# A nanobody against a fungal DOMON domain

The surface this nanobody covers combines an exposed strand bearing an aspartate and two phenylalanines, a largely nonpolar loop near the amino terminus, and the edges of neighbouring loops. It belongs to a DOMON domain-containing protein from Agaricomycetes. All structures and binding effects here are computed rather than measured, so they may be mistaken.

Target sequence: MQIRKSLIALLPFLSAALSQTAAPYTDPDNGITFYGVTDVVHKVTYGFVFPPDETTTEFIGEIIAPVEAKWVGVSPGGSMINNLLIVGYTNGESVVGSTRIASGYSSPQTLAGPTLTNLASTTVNETHWKWVYRCEDCTSWEGGSLDTSGTGAPAWALGEKAPSDPSDTTSTVPKHDDFGFFGIDFTEARASAKDYESWIAETA

Starting nanobody: QLQLVESGGGLVQAGGSMRLSCAASRNTANMLVGWHRQAPGKQRELVAKIYDPNTYYADSVKGRFTISRDNTKNTVYLQMNSLKVEDTAVYYCAASKGATVLEYWGQGTQVTVSS

Predicted starting complex, target first:
């Protein structure tokens, strides 16, 4: 069925939804099909795609943000304390990424273990920045994990003030100006092993 | 199953204050809870949201409205100060689980601000 049986029921909730649900999209710059959302207020896109094995420790992520978003973070495991936070911000024509963790409502600290690699389609222009990254060892950390075998509710946050030192992966980021969640079915956010391997080969 | 009941709406003069309550049938401490409003002829828009300790406000209400939560009463409040005629709307409470995309909505409460 091309149209969902509940289409009429979904229409009344589109403009009133408290959170959005991820859908597939293909980025024309890299050919990668992600599952993600574009936030209706800030127009920031958050995408994920996983290899087919449910026991994977890695994934590809994408953030596309207007330049007014000086930093953007996403937590695939949700907003709970002790979750991996993937943070990106621009440094000139580059994107600096870091993995962090918060043990309370204080500033997130650098998290050792995960490895971020920028993929080739990462770019910065006058209006937007696009960060496409491979996140290795990113489905478990001290005190938590990302369960990719079902549905989840990744959290996002963003700030309109730049980090104190945009060249430094450990830079203090200012308090977020907005936050939210979106729903995702991780079992649908998968690619074939062949496609996934071809995508991660194109490093920046 | 979660039920949300808004109360506290009514008629108020511009410049006045009003507090809305969203009583939940179960604890919502681990949920994203928000207030939306729908003015005549307009689409429903987010006004404020809370996921402790984080809050957010639409630009049109920043500095005038405050969202807060009392978990001992399973209630979320919207304190509205310095009310303007353009704040006239039906106000809805909504809650969403952080781990799933399940949303619960109240029936709404009318707020009318007269000049």
């Amino acid at each position: 069925m091309q149209i969902r049986k509940s289409l009429i029921a979904l229409l009344p909730f589109l403009s009133a939804a408290l959170s959005q649900t991820a859908a597939p999209y293909t980025d024309p710059d890299n050919g990668i099909t992600f599952y993600g959302v574009t936030d209706v207020v800030h127009k920031v896109t958050y995408g994920f795609v996983f290899p087919p094995d449910e026991t994977t420790t890695e994934f590809i992520g994408e953030i596309i943000a207007p330049v007014e978003a000086k930093w953007v973070g996403v937590s695939p495991g949700g907003s709970m304390i002790n979750n991996l936070l993937i943070v990106g911000y621009t440094n000139g024509e580059s994107v600096v990424g870091s993995t962090r963790i918060a043990s309370g409502y204080s500033s997130p600290q650098t998290l050792a273990g995960p490895t971020l690699t920028n993929l080739a389609s990462t770019t910065v222009n006058e209006t937007h920045w696009k960060w496409v990254y491979r996140c290795e060892d990113c489905t478990s950390w001290e005190g938590g994990s990302l369960d990719t075998s079902g549905t989840g509710a990744p959290a996002w946050a963003l700030g309109e003030k730049a980090p104190s030192d945009p060249s430094d992966t450990t830079s203090t980021v200012p308090k977020h100006d907005d936050f939210g969640f979106f729903g995702i079915d991780f079992t649908e956010a998968r690619a074939s092993a062949k496609d996934y391997e071809s995508w991660i080969a194109e490093t920046a | 199953q979660l039920q949300l009941v808004e109360s506290g709406g009514g008629l108020v003069q511009a410049g006045g204050s009003m507090r809305l309550s969203c009583a939940a049938s179960r604890n919502t401490a681990n949920m994203l809870v928000g207030w939306h409003r729908q003015a005549p002829g307009k689409q429903r828009e987010l006004v404020a949201k809370i996921y402790d300790p984080n809050t957010y406000y639409a630009d049109s209400v920043k500095g005038r409205f405050t969202i807060s939560r009392d978990n001992t009463k399973n209630t979320v409040y919207l304190q509205m100060n310095s009310l303007k005629v353009e704040d006239t709307a039906v106000y809805y409470c909504a809650a969403s689980k952080g781990a799933t995309v399940l949303e619960y909505w109240g029936q709404g409460t009318q707020v009318t601000v007269s000049s």

Numbering runs sequentially along each chain, without an antibody scheme. Each candidate carries one swap in the binder and is compared with the parent, the best design up to that point.

## The strand and the amino-terminal loop

Problem: Lys49 in CDR2 forms a salt bridge with target Asp178, and both rests on target Phe179 and hydrogen-bonds to its backbone. Would Lys49Asn bind any differently from the parent?

Solution: Yes, it is predicted to bind more weakly. No reliable binding geometry emerges. Asparagine is neutral and shorter, so it cannot keep the salt bridge and probably falls short of the backbone too.

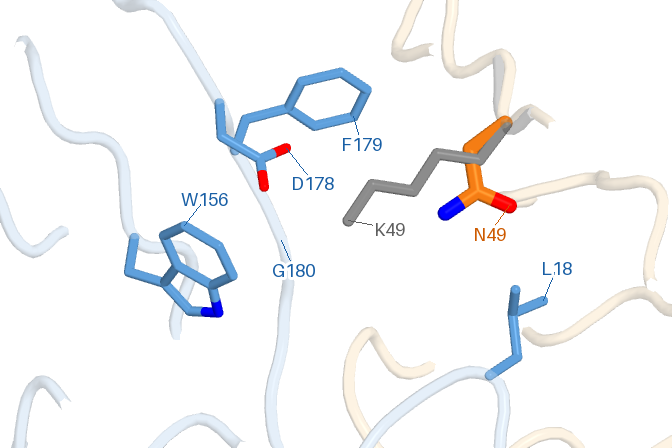
Lys49Asn laid onto the parent's pose, with the old side chain gray, the new one orange, and target residues including Asp178 and Phe179 blue. Dashes in these pictures mark polar contacts in a single prediction; the text counts only contacts that most of the models share.

Problem: Asn54 in CDR2 hydrogen-bonds to target His176 and lies against both it and Phe179. Would the nanobody bind better or worse after Asn54Leu?

Solution: Neither; predicted binding is similar, and the parent stays. Leucine trades the hydrogen bond for contact with target Met80. The binder shifts, its Thr55 making a backbone hydrogen bond to target His176 and its Pro53 meeting target Ile81, while its hold on target Leu18 loosens. Gains and losses seem to cancel.

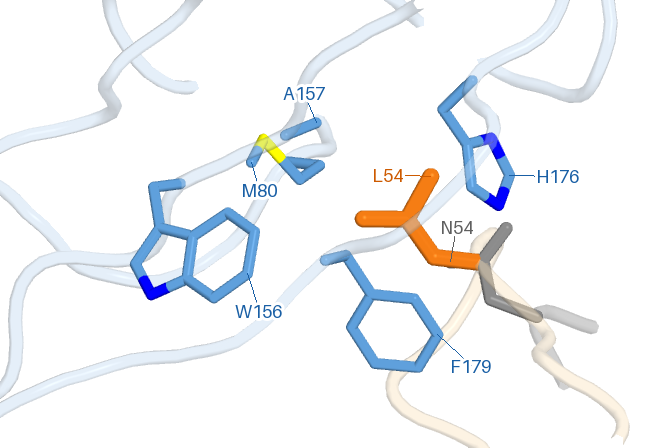
Asn54Leu with target Met80, His176 and Phe179.

Problem: Glu103 in CDR3 lies against target Ala17 and Leu18 and hydrogen-bonds to the backbone of Leu18 and Ser19. What is the call on Glu103Leu: keep, cut or indifferent?

Solution: Indifferent; computed binding is flat, so glutamate remains. Leucine contacts target Ser15 and Leu18, and this packing may make up for the lost hydrogen bonds.

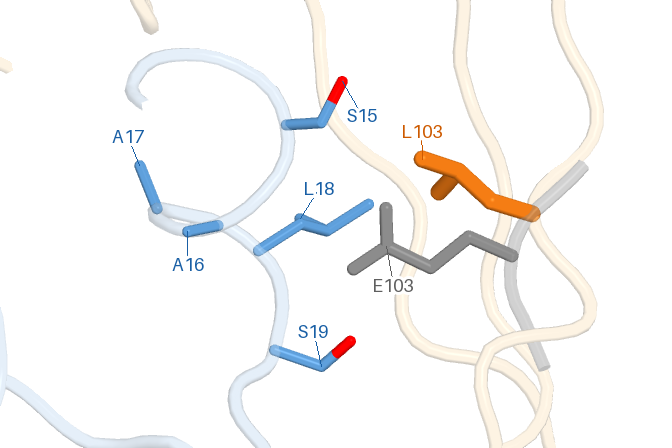
Glu103Leu with the target stretch from Ser15 to Ser19.

Problem: Thr55 in CDR2 only grazes target Phe179. Is Thr55Arg harmful or helpful to the complex?

Solution: Neither; it is modelled as roughly neutral and is not carried forward. Arginine makes equally slight contact with Phe179, which suggests that its length and charge find no partner.

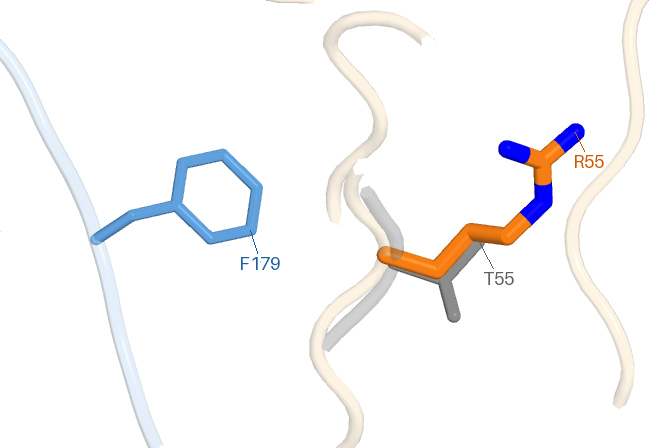
Thr55Arg with target Phe179.

## Around target Phe181, Leu18 and Tyr105

Problem: Tyr51 in CDR2 sits against target Phe181. Would Tyr51Phe change how the nanobody binds?

Solution: Yes, predicted binding is far weaker, and the candidate cannot be placed with confidence. Only a hydroxyl is removed. It may support a polar interaction or the shape of CDR2, but the parent's contacts do not explain so large a loss.

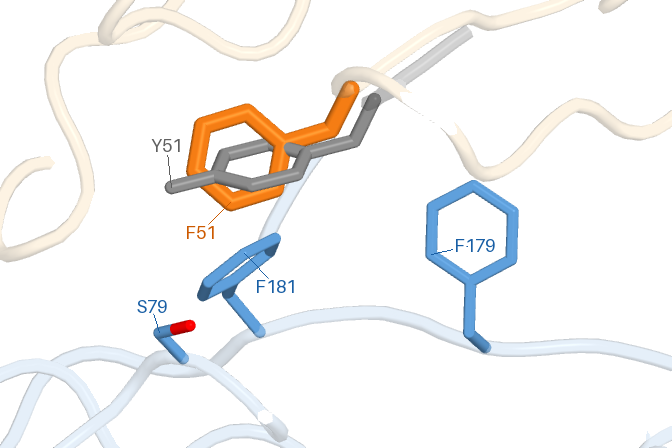
Tyr51Phe with target Ser79, Phe179 and Phe181.

Problem: Binder Glu103 holds the backbone of target Leu18 and Ser19 through hydrogen bonds. Would binding be better or worse after Glu103Tyr?

Solution: Worse, according to the prediction, which settles on no dependable pose. Since leucine is tolerated here, losing the charge is unlikely to be the whole cause. The large, rigid ring may fit poorly beside the target loop.

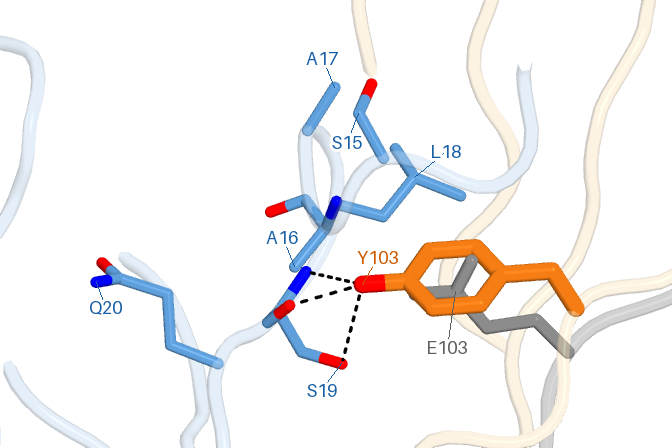
Glu103Tyr with the target stretch from Ser15 to Gln20.

Problem: Leu32 in CDR1 nestles among target Leu18, Phe179 and Phe181. Is Leu32Ser one to keep, one to cut, or a matter of indifference?

Solution: Cut; modelled binding worsens greatly, and the binder's placement becomes uncertain. Leucine bridges the target's loop and strand, and a small polar serine probably leaves a gap in that hydrophobic cluster.

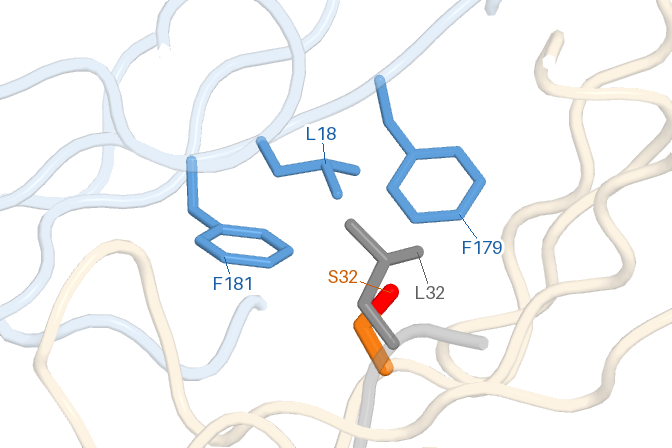
Leu32Ser with target Leu18, Phe179 and Phe181.

Problem: Asp52 in CDR2 brushes target Tyr105. Does Asp52Ile harm or help the complex?

Solution: It is predicted to do severe harm, leaving no trustworthy pose. So light a contact does not account for this. Aspartate often stabilizes turns by bonding to nearby backbone, and branched, nonpolar isoleucine may distort CDR2.

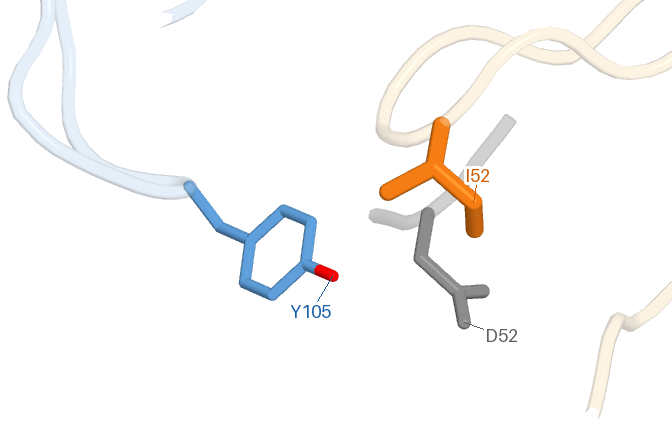
Asp52Ile with target Tyr105.

Problem: Binder Leu32 presents a branched hydrocarbon side chain to target Leu18, Phe179 and Phe181. Would Leu32Met bind any differently from the parent?

Solution: Yes, it is expected to bind far more weakly, and its contacts cannot be assigned reliably. Methionine is nonpolar too, but longer and more flexible. Together with the serine result, this suggests that the site depends on leucine's particular shape.

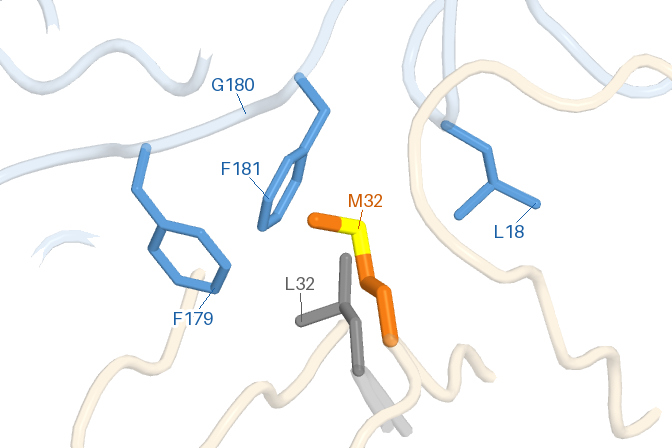
Leu32Met with target Leu18, Phe179, Gly180 and Phe181.

## The rim and the centre of the interface

Problem: Ala99 in CDR3 has no lasting contact with the target. Would the nanobody bind better or worse after Ala99Leu?

Solution: Worse, as computed, with no well-defined bound arrangement. The contacts offer no explanation, though a larger side chain might alter how CDR3 folds.

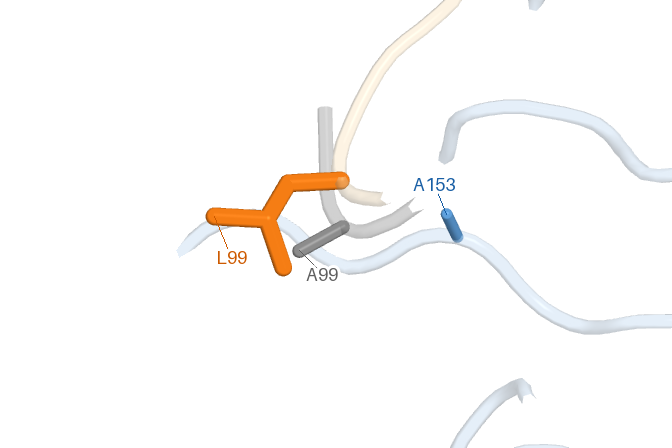
Ala99Leu with target Ala153.

Problem: Gly34 in CDR1 lies just within reach of target Leu18. What is the call on Gly34Val: keep, cut or indifferent?

Solution: Cut; predicted binding falls sharply, and no convincing complex forms. Glycine has no side chain, so it may provide room for Leu18 that valine would take away.

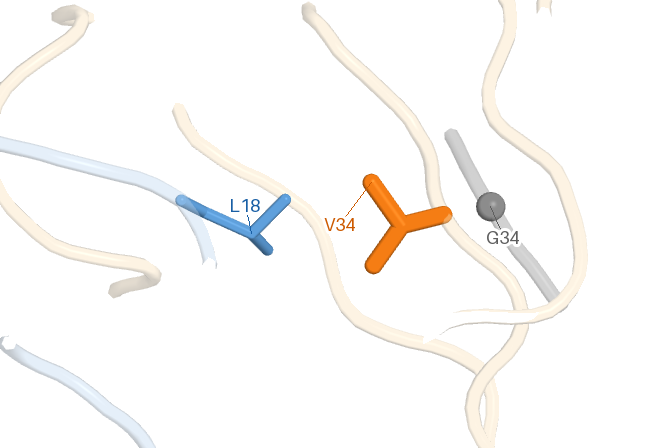
Gly34Val with target Leu18.

Problem: Pro53 in CDR2 leans on target Tyr105. Is Pro53Val harmful or helpful to the complex?

Solution: Helpful, by prediction, and this candidate becomes the parent. Valine meets the same tyrosine, so no new partner explains the gain. It may fit the ring better, or release the backbone from proline's constraint.

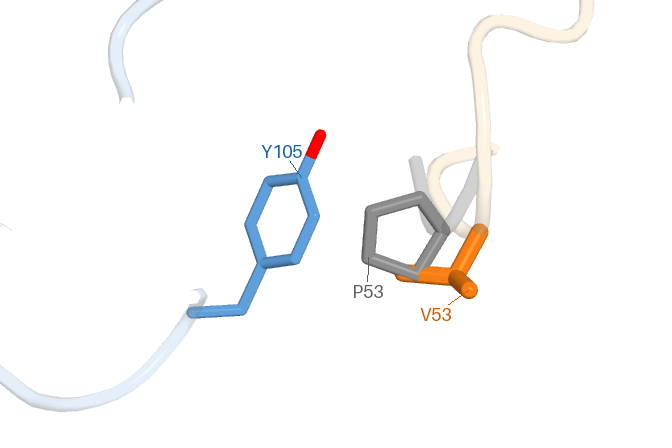
Pro53Val with target Tyr105.

Problem: In the parent, now carrying Val53, Lys49 pairs with target Asp178, touches Phe179 and bonds to its backbone. Would Lys49Tyr make any difference to binding?

Solution: Yes, modelled binding is far weaker, with the pose left unresolved. Neither small asparagine nor bulky tyrosine can stand in for lysine, which points to a need for positive charge on a long, flexible arm.

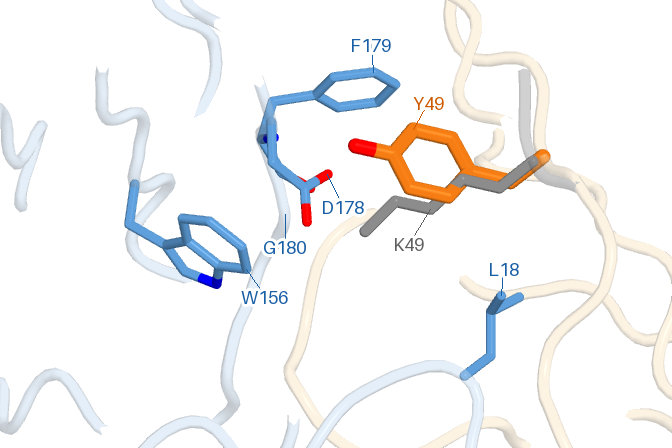
Lys49Tyr laid onto the parent's pose, with target Trp156, Asp178 and Phe179.

## Between target Leu18 and Ala153

Problem: Ser96 in CDR3 touches target Leu18. Would binding be better or worse after Ser96Phe?

Solution: Better, in the prediction, so Phe96 joins Val53 in the parent. The ring keeps the Leu18 contact and also reaches target Ser19, Ala153 and Phe181, while binder Val101 settles against target Thr151 and Gly152. Phenylalanine probably fills a largely nonpolar space that serine leaves open.

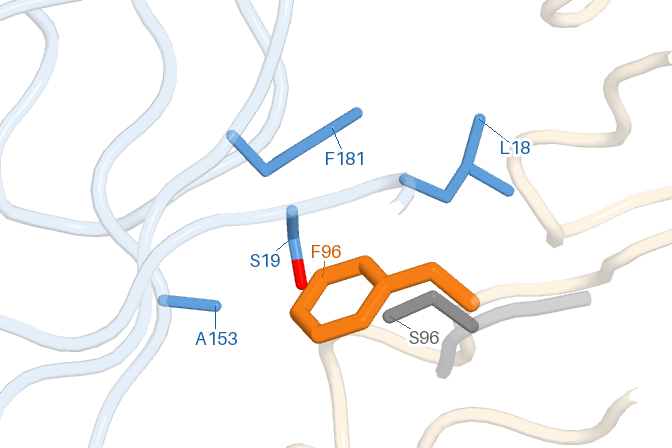
Ser96Phe with target Leu18, Ser19, Ala153 and Phe181.

Problem: Binder Gly34 makes only glancing contact with target Leu18 in this parent too. Keep, cut or indifferent for Gly34Ile?

Solution: Cut; computed binding is much worse. Isoleucine finds no steady partner, and the binder shifts. Its Leu32 loses target Leu18, while its framework residues His36 and Arg44 lose a hydrogen bond and a packing contact, respectively, with target Ala16. As with valine, the added bulk likely crowds out the target loop.

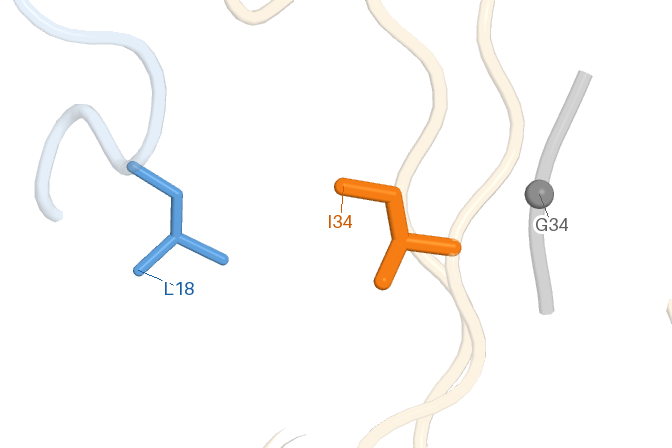
Gly34Ile with target Leu18.

Problem: Gly98 in CDR3 skims target Ala153. Does Gly98Pro harm or help the complex?

Solution: It is predicted to help, and the swap is kept. Proline rests against target Phe181. Besides adding nonpolar contact, its ring may stiffen CDR3 in a shape suited to the target.

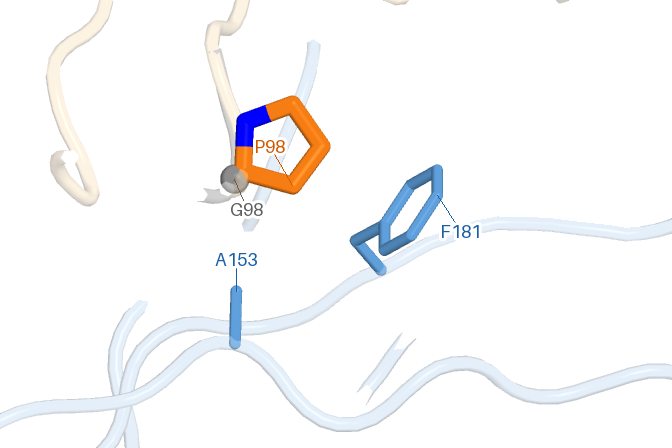
Gly98Pro with target Ala153 and Phe181.

## The whole interface

The best design combines Pro53Val, Ser96Phe and Gly98Pro. It is predicted to bind far better than the starting nanobody, with a confidently modelled interface.

Final sequence: QLQLVESGGGLVQAGGSMRLSCAASRNTANMLVGWHRQAPGKQRELVAKIYDVNTYYADSVKGRFTISRDNTKNTVYLQMNSLKVEDTAVYYCAAFKPATVLEYWGQGTQVTVSS

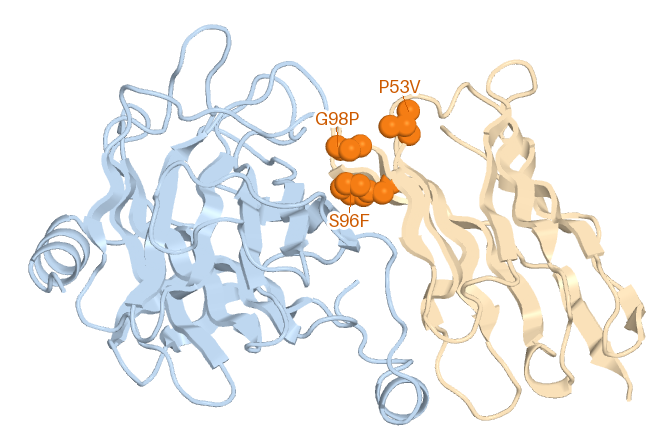
The final complex, with the target pale blue, the binder pale orange, and side chains that differ from the start as orange spheres.

The predictions favor a closely fitted hydrophobic centre over target Leu18, Phe179 and Phe181. The binder supplies it with branched Leu32, Tyr51 with its hydroxyl intact, aromatic Phe96 and compact, rigid Pro98. Beside this centre, the long, positive Lys49 pairs with target Asp178, and Gly34 appears to leave room for the target loop.

At the rim, the predictions favor valine over proline at binder position 53, although in the final model it is the neighbouring Asp52 that lies against target Tyr105 and hydrogen-bonds to it. Binder positions 54 and 103 tolerate leucine and position 55 tolerates arginine, all without predicted gain.

The changes to avoid in the binder are neutral residues at 49, bulk at 34, serine or methionine at 32, phenylalanine at 51, isoleucine at 52, leucine at 99 and tyrosine at 103. Against this target, even a conservative swap, or one at a position with little contact, can cost predicted binding.